Designing an antibody Fv against flagellar protein FliT

The target is FliT from Arsenophonus: MNSEHQPFLSAYQHLLTISQQMLALAQLGQWEQLLVSEKGYQQAVEQVTALGSIAGLSKPLSHQLTELLQAILTNENALRQLMERQMNELAQLIKQTAQQQQLQSRYGEFE

The starting Fv, with VH and VL each numbered sequentially: VH: EVQLVQSGAEVKKPGSSVKVSCKASGYSFGLVLISWVRQAPGQGLEWMGVIFPIGNTPNYAQKFQGRVTITADESTSTAYMELSSLRSEDTAVYYCARGGGSEVIALEYWGQGTLVTVSS VL: NFMLTQPHSVSESPGKTVTISCTRSSGSIGSSDVQWYQQRPGSAPTTVIYEGTKRPSGVPDRFSGSIDSSSNSASLTISGLKTEDEADYYCQSYDFILHHLVFGGGTKLTVL

Predicted complex (target, then binder):
């Protein structure tokens, strides 16, 4: 493998792996582990960004990196949608709990 | 080709434990959720728990909390489900199933099933 | 947490259409995706619908899924019934509070 290629593939593959791990942690509700992983995610994004544009790389390599980037962005979108769904469910539960506590407090006043 | 191959049928006595294996091939084992689902004779599907193999991070259904242990061994691409303090009502076919990615938890691939019979 | 309720059994003649319902007890059916599995006797389940309406490769287009928010239910519809469609069918969804998979009780489809 060309030594110029290995840093690009390594960085993009690493970012893909972290994005998959974060999505799985979110699906399992492992919020503490997800928060701990955020720093590693940011470092992986910085590593990819520091490598710069892929436009000047060989055609086979730039195509492979484009596919990896598409997979990473797909995982990011899936994670965002999953977290929004989870937050919406939690917000509804919190709203219902607060309403129940208000009714129970008013009920206690009438006893 | 994605495959999940489970260990063979077992006959167990009440009070003992069983450990069922699920060997995966054809994909990156560590990065995909594995669920365990059981089905008692003539009954429906019952989810027992799930694991993320690379983090060895399980999540268990409330009913099985305290009796089930789900683990994964990346070096052999094998997930395990151990159920302790067995009772006759634990007689069932136990399946491993590969979890989906993205924003949906879907079970795309299923193992062949492992019959566990609990009898005296 | 919520439950998914399915009819215990349904039957219909070859060539006809059947619909199997899956009703969510609390919270919205649309808050998480719904999967449908087919299980023939002695076999492991296989996916026929995922994400509410999508078919995996190899599943005939006569299998379709839908979501009805007004009845808080999902439905599996099988048109052009064939005798090979005789099986048990399970819906499945996800509980975002407990992070558990939830299965419906299953529906036995008989093709007369």
């Amino acid at each position: 493998m060309n030594s110029e290629h290995q840093p690009f593939l390594s960085a993009y593959q690493h970012l893909l792996t972290i994005s998959q791990q974060m999505l799985a942690l979110a699906q399992l509700g492992q919020w503490e582990q997800l928060l701990v992983s955020e720093k590693g995610y940011q470092q992986a994004v910085e590593q990819v960004t520091a490598l710069g544009s892929i436009a000047g790389l060989s055609k086979p390599l730039s195509h492979q990196l484009t596919e990896l980037l598409q997979a990473i962005l797909t995982n990011e979108n899936a994670l965002r949608q999953l977290m929004e769904r989870q937050m919406n469910e939690l917000a509804q539960l919190i709203k219902q709990t607060a309403q129940q506590q208000q009714l129970q407090s008013r009920y206690g006043e009438f006893e | 080709e994605v495959q999940l191959v489970q260990s063979g049928a077992e006959v167990k006595k009440p009070g003992s434990s069983v450990k069922v294996s699920c060997k995966a091939s054809g994909y990156s084992f560590g990065l995909v959720l594995i669920s365990w689902v059981r089905q008692a004779p003539g009954q429906g599907l019952e989810w027992m728990g799930v694991i993320f193999p690379i983090g060895n991070t399980p999540n268990y259904a409330q009913k099985f909390q305290g009796r089930v242990t789900i683990t994964a061994d990346e070096s052999t691409s094998t997930a395990y489900m151990e159920l302790s303090s067995l009772r006759s009502e634990d007689t069932a076919v136990y399946y491993c199933a590969r979890g989906g990615g993205s924003e949906v938890i879907a079970l795309e691939y299923w193992g062949q099933g492992t019959l566990v019979t609990v009898s005296s | 947490n919520f439950m998914l309720t399915q009819p215990h059994s349904v039957s219909e003649s070859p060539g006809k259409t059947v619909t199997i319902s899956c009703t969510r007890s609390s919270g919205s059916i649309g808050s998480s995706d719904v999967q449908w599995y087919q299980q023939r006797p002695g076999s492991a389940p296989t996916t026929v619908i995922y994400e509410g309406t999508k078919r995996p490769s190899g599943v005939p287009d006569r299998f379709s899924g839908s979501i009805d928010s007004s009845s808080n239910s999902a439905s599996l519809t099988i048109s052009g019934l064939k005798t090979e469609d005789e099986a048990d069918y399970y819906c499945q969804s996800y509980d975002f509070i407990l992070h558990h998979l939830v299965f419906g009780g299953g529906t036995k489809l008989t093709v007369l």

All structures and binding effects described here are computed, and none is measured.

1. VL Y94F, in CDR-L3, is predicted to strengthen binding. Tyrosine hydrogen-bonds to the backbone of target Q27, whereas phenylalanine lacks the hydroxyl and only grazes that residue. Elsewhere, VH L33 gains contact with target A24. Perhaps the hydrogen bond does not repay the cost of taking a hydroxyl out of water. This variant becomes the baseline, the design that new swaps are made on and compared with.

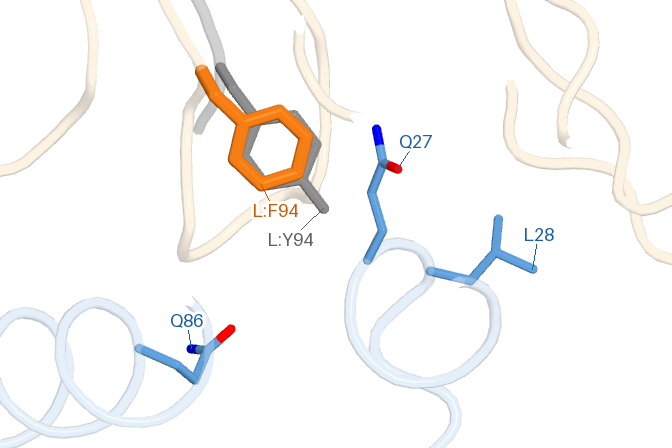
VL Y94F with the old side chain in gray, the new one in orange, and target Q27, L28 and Q86 in blue. Each close-up shows one of several predicted models, with close polar atoms joined by dashes; only those that persist from model to model count as bonds in the text.

2. Together, VH F52L and VH I54K in CDR-H2 are predicted to strengthen binding. Leucine keeps the ring's contacts with target A24 and L28 but gives up Q21. Lysine loses isoleucine's faint touch on target Q21 and finds no lasting partner, while VH L31 gains contact with target Q20. A smaller hydrophobic group may suit this helix face, but neither swap can be credited alone. Both enter the baseline.

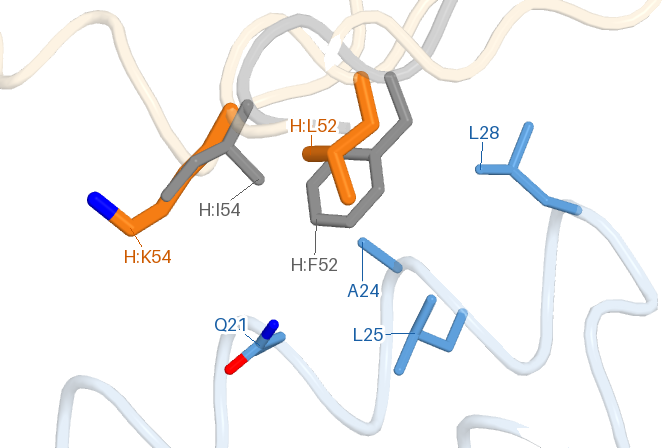
VH F52L and I54K with target Q21, A24, L25 and L28.

3. The swap VL F94I is predicted to weaken binding. In the current baseline the ring rests against target Q27. Isoleucine holds no such contact, and VL F96 also loses its packing against target Q86. A shorter, branched side chain probably fills this space less well, and phenylalanine stays.

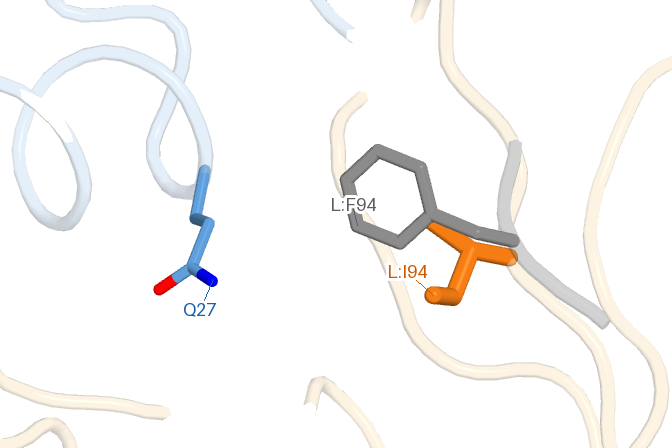
VL F94I beside target Q27.

4. VH S102T, in CDR-H3, leaves predicted binding about the same. Serine lies against target T74, while threonine instead makes a backbone hydrogen bond to target Q27. One contact seems to stand in for the other, and the swap is not kept.

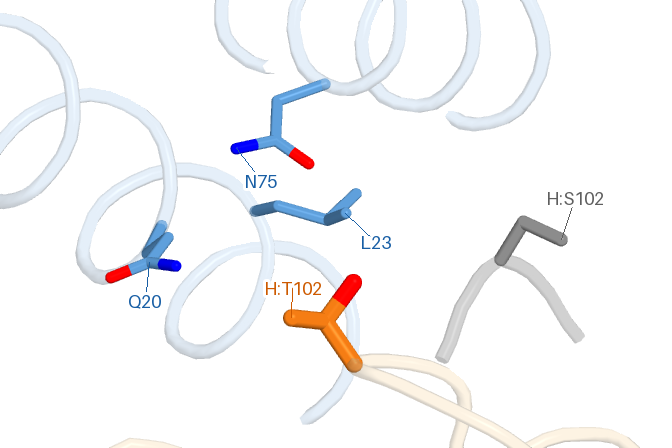
VH S102T with target Q20, L23 and N75, the old binder superimposed on the new pose.

5. With VH G55L in CDR-H2, binding is predicted to hold steady. Glycine has no stable contact, and leucine only skims target Q21, L25 and Q33. The added side chain probably buries too little surface to matter. The baseline keeps glycine.

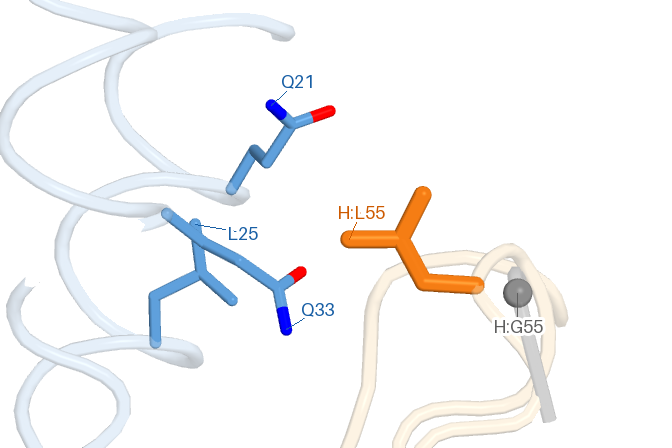
VH G55L near target Q21, L25 and Q33.

6. VH T57I, also in CDR-H2, is predicted to strengthen binding. Both side chains sit against target L28 and Q30, so the partners are unchanged. Isoleucine preserves threonine's branched shape but replaces its hydroxyl with an ethyl group, plausibly a better neighbor for the nonpolar target L28. The swap joins the baseline.

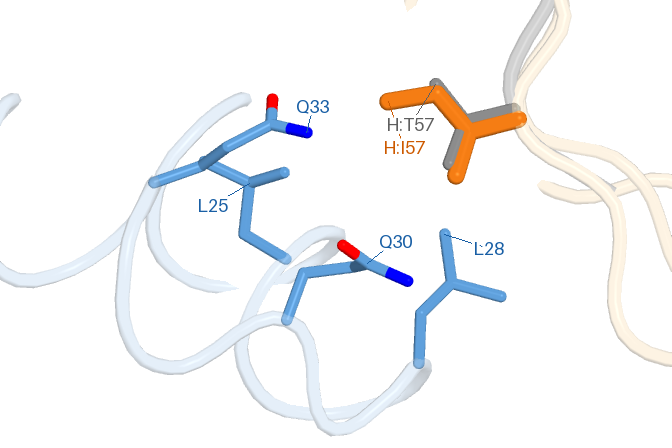
VH T57I with target L25, L28, Q30 and Q33.

7. No appreciable change in binding is predicted for VH S102V. In this baseline, serine brushes target L23, T74, N75 and A78, and valine settles more firmly against L23. Since serine, threonine and valine fare alike, the hydroxyl appears dispensable here. Serine remains.

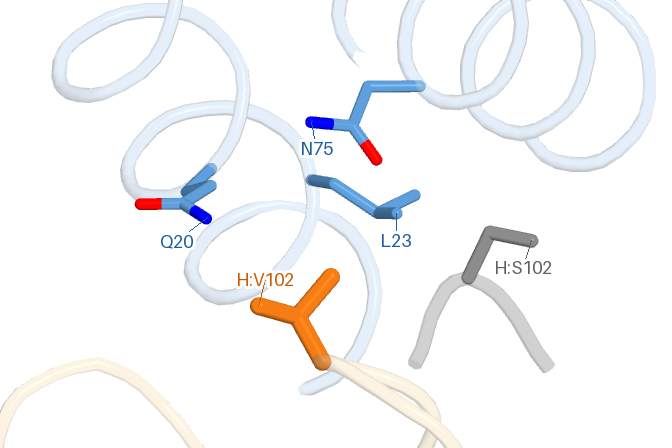
VH S102V with target Q20, L23 and N75, the old binder overlaid on the new pose.

8. Pairing VL I97K with VL H99W in CDR-L3 is predicted to weaken binding sharply. Lysine meets target E89, as isoleucine does. Histidine nestles against target Q27, L28, G29 and W31, and hydrogen-bonds to Q86 and to the backbone of Q27 and G29. Tryptophan keeps the packing and the Q27 bond, but trades the G29 bond for one to the L28 backbone and loses Q86.

   VL F96 also loses its hold on target Q86, and VL S31 its bond to target E89. New contacts from VH S102 and E103, including a salt bridge from the latter to target R85, do not compensate. The bulky indole may disrupt a closely fitted polar network, although the pair does not isolate it. Neither swap is kept.

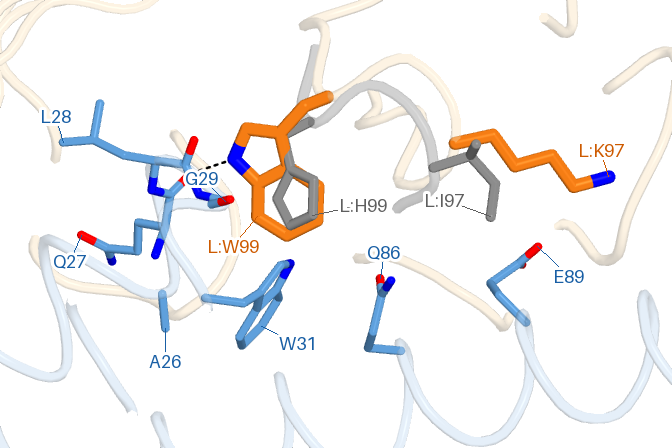
VL H99W and I97K with target A26, Q27, L28, G29, W31, Q86 and E89.

9. VH L31V, in CDR-H1, is predicted to leave binding much as it is. Valine reaches target T17, Q20 and Q21 just as leucine does, and VH L52 picks up target L25. Either aliphatic side chain seems adequate for this patch, and the baseline retains leucine.

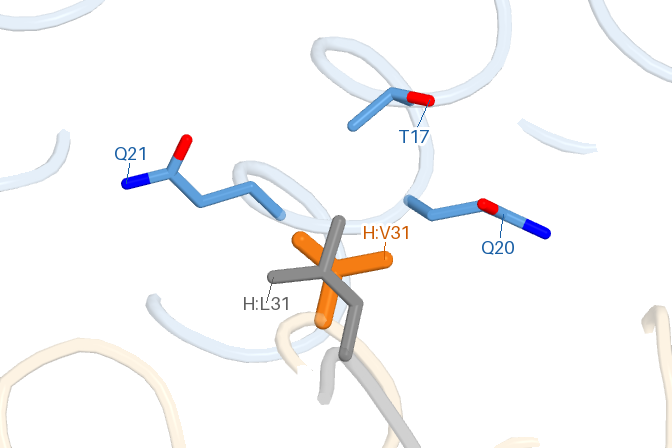
VH L31V against target T17, Q20 and Q21.

10. The variant combining VH I57N with VL S31R, in CDR-L1, is predicted to weaken binding. Asparagine replaces isoleucine's packing against target L28 and Q30 with glancing contacts to L28 and Q33. Arginine loses serine's hydrogen bond and packing with target E89, and VL F96 slips from target Q86. VL S28 gains a backbone hydrogen bond to target R85, but that positive residue now lies near the positive VL R24. Lost hydrophobic contact and charge repulsion could both contribute. Both swaps are dropped.

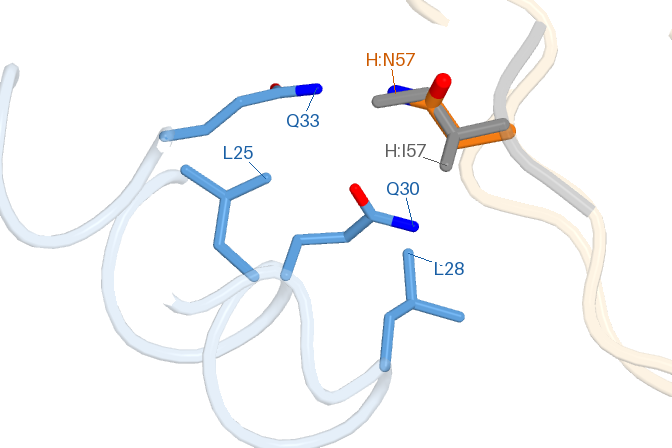
VH I57N with target L25, L28, Q30 and Q33.

11. VL F94W is predicted to weaken binding. Both rings make only marginal contact with target Q27 here, so direct contacts explain little. VL H99 loses its bond to the backbone of target G29, while VH S102 gains a backbone bond to target Q27. With tyrosine and isoleucine also trailing phenylalanine, a plain phenyl ring may best support the shape of CDR-L3. The baseline stands.

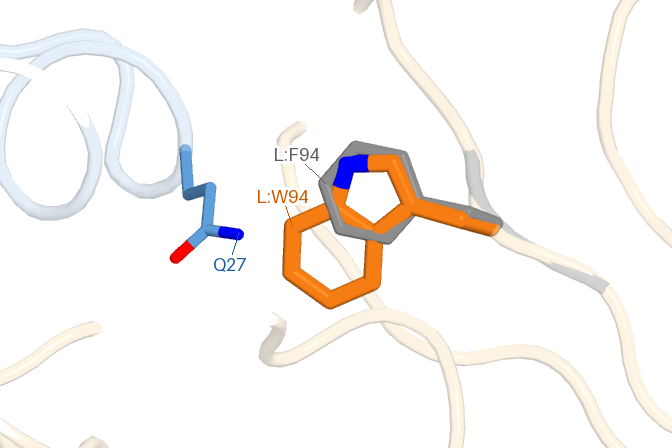
VL F94W beside target Q27.

12. Predicted binding is essentially unchanged by VL S32D in CDR-L1. Serine lightly touches target R85, and aspartate, despite its complementary charge, forms no lasting contact. The bond from VL S31 to target E89 and the packing of VL F96 against target Q86 disappear without evident cost. The swap is set aside.

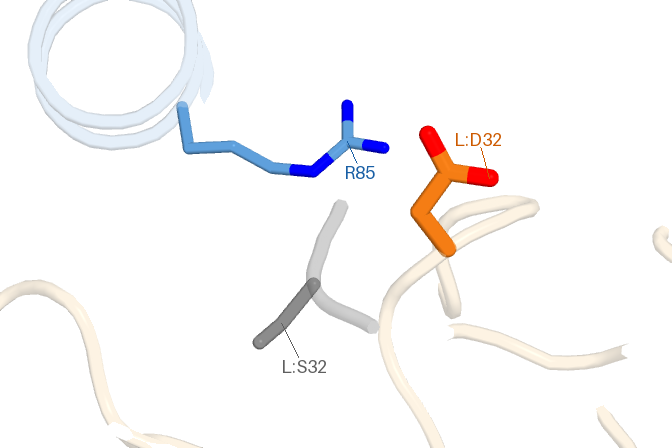
VL S32D with target R85, the old binder superimposed on the new pose.

13. VL I97R has little effect on predicted binding. Arginine lies along target E89 as isoleucine does, without forming a salt bridge, and VL S31 loses its bond to that glutamate. Tolerance of a long, positive side chain here suggests that VL H99W is the costlier swap in variant 8, though lysine alone is untested. Isoleucine stays.

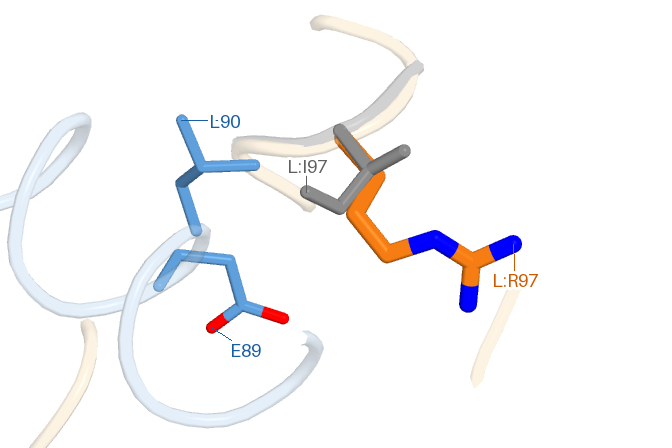
VL I97R with target E89 and L90.

14. VL D33Q in CDR-L1, together with VL H99I, is predicted to weaken binding greatly. In the baseline, aspartate forms a salt bridge with target R85, and histidine hydrogen-bonds to target Q27, G29 and Q86. The variant cannot be placed reliably on FliT, so its contacts are unknown. Glutamine lacks the charge and isoleucine the polar ring, and either loss or both could be responsible. Neither swap is carried forward.

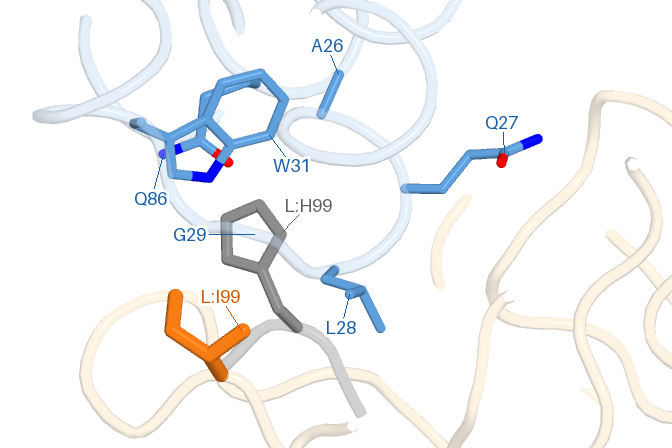
VL H99I with target A26, Q27, L28, G29, W31 and Q86.

15. For VL F96M in CDR-L3, predicted binding is level with the baseline. Methionine covers the same target residues, L82, R85, Q86 and E89, and preserves the backbone hydrogen bond to Q86. Nonpolar bulk appears to matter more than aromaticity here. Phenylalanine is retained.

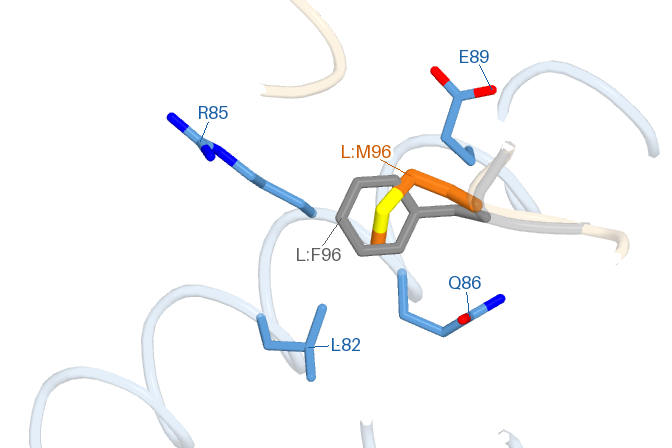
VL F96M against target L82, R85, Q86 and E89.

16. VL S32P is predicted to make little difference to binding. Proline presses more closely against target R85 than serine does. However, VL S31 loses its bond to target E89, VL F96 its packing against target Q86, and VL H99 its bond to target G29. The gain and losses may offset each other, and the swap is not kept.

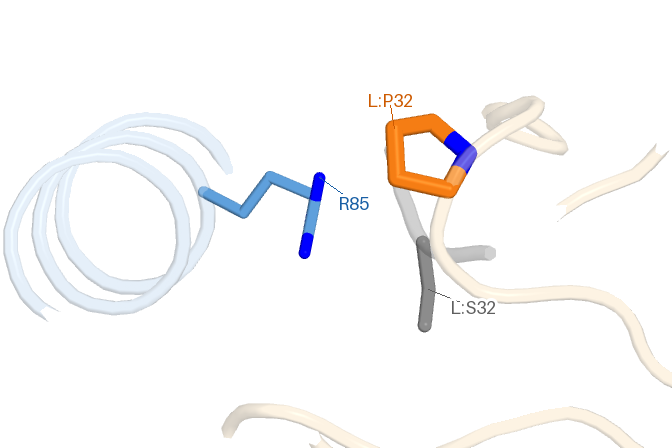
VL S32P with target R85, the old binder overlaid on the new pose.

The best design overall is variant 6, which carries VL Y94F and VH F52L, I54K and T57I. It is predicted to bind far more strongly than the starting Fv, with moderate confidence in the modelled interface.

Its sequence is: VH: EVQLVQSGAEVKKPGSSVKVSCKASGYSFGLVLISWVRQAPGQGLEWMGVILPKGNIPNYAQKFQGRVTITADESTSTAYMELSSLRSEDTAVYYCARGGGSEVIALEYWGQGTLVTVSS VL: NFMLTQPHSVSESPGKTVTISCTRSSGSIGSSDVQWYQQRPGSAPTTVIYEGTKRPSGVPDRFSGSIDSSSNSASLTISGLKTEDEADYYCQSFDFILHHLVFGGGTKLTVL

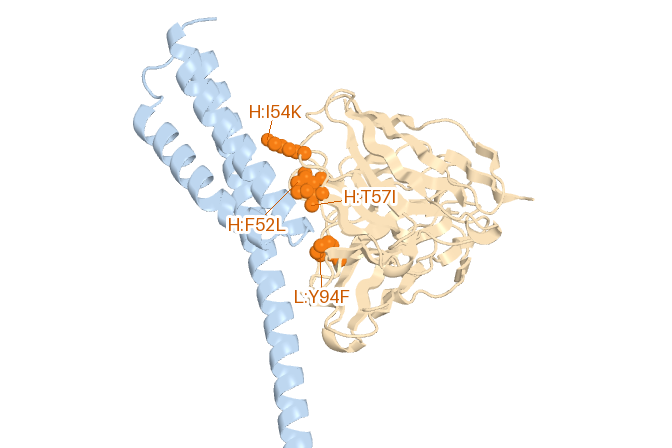
The whole final complex, with FliT in pale blue, the Fv in pale orange, and side chains that differ from the start as orange spheres.

Against FliT, the predictions favor aliphatic VH side chains around target A24 and L28, supplied by VH L33, L52 and I57. Isoleucine outperforms threonine at VH 57, while the evidence for VH L52 is shared with VH K54. Further along the target helix, VH 31 accepts leucine or valine.

In VL, they favor phenylalanine at 94 and a large nonpolar residue, phenylalanine or methionine, at 96. They also favor keeping VL H99, which links the backbone of target Q27 and G29 to Q86, and the acidic VL D33 opposite target R85, although both preferences rest on paired swaps. VL R24, S31 and I97 surround target E89, but the serine's hydrogen bond appears expendable and arginine can replace the isoleucine.

The choices to avoid are tyrosine, isoleucine or tryptophan at VL 94, either pair that replaces VL H99, and VH I57N combined with VL S31R. The swaps tried at VH 55, VH 102 and VL 32 bring no predicted gain, even when they add a contact.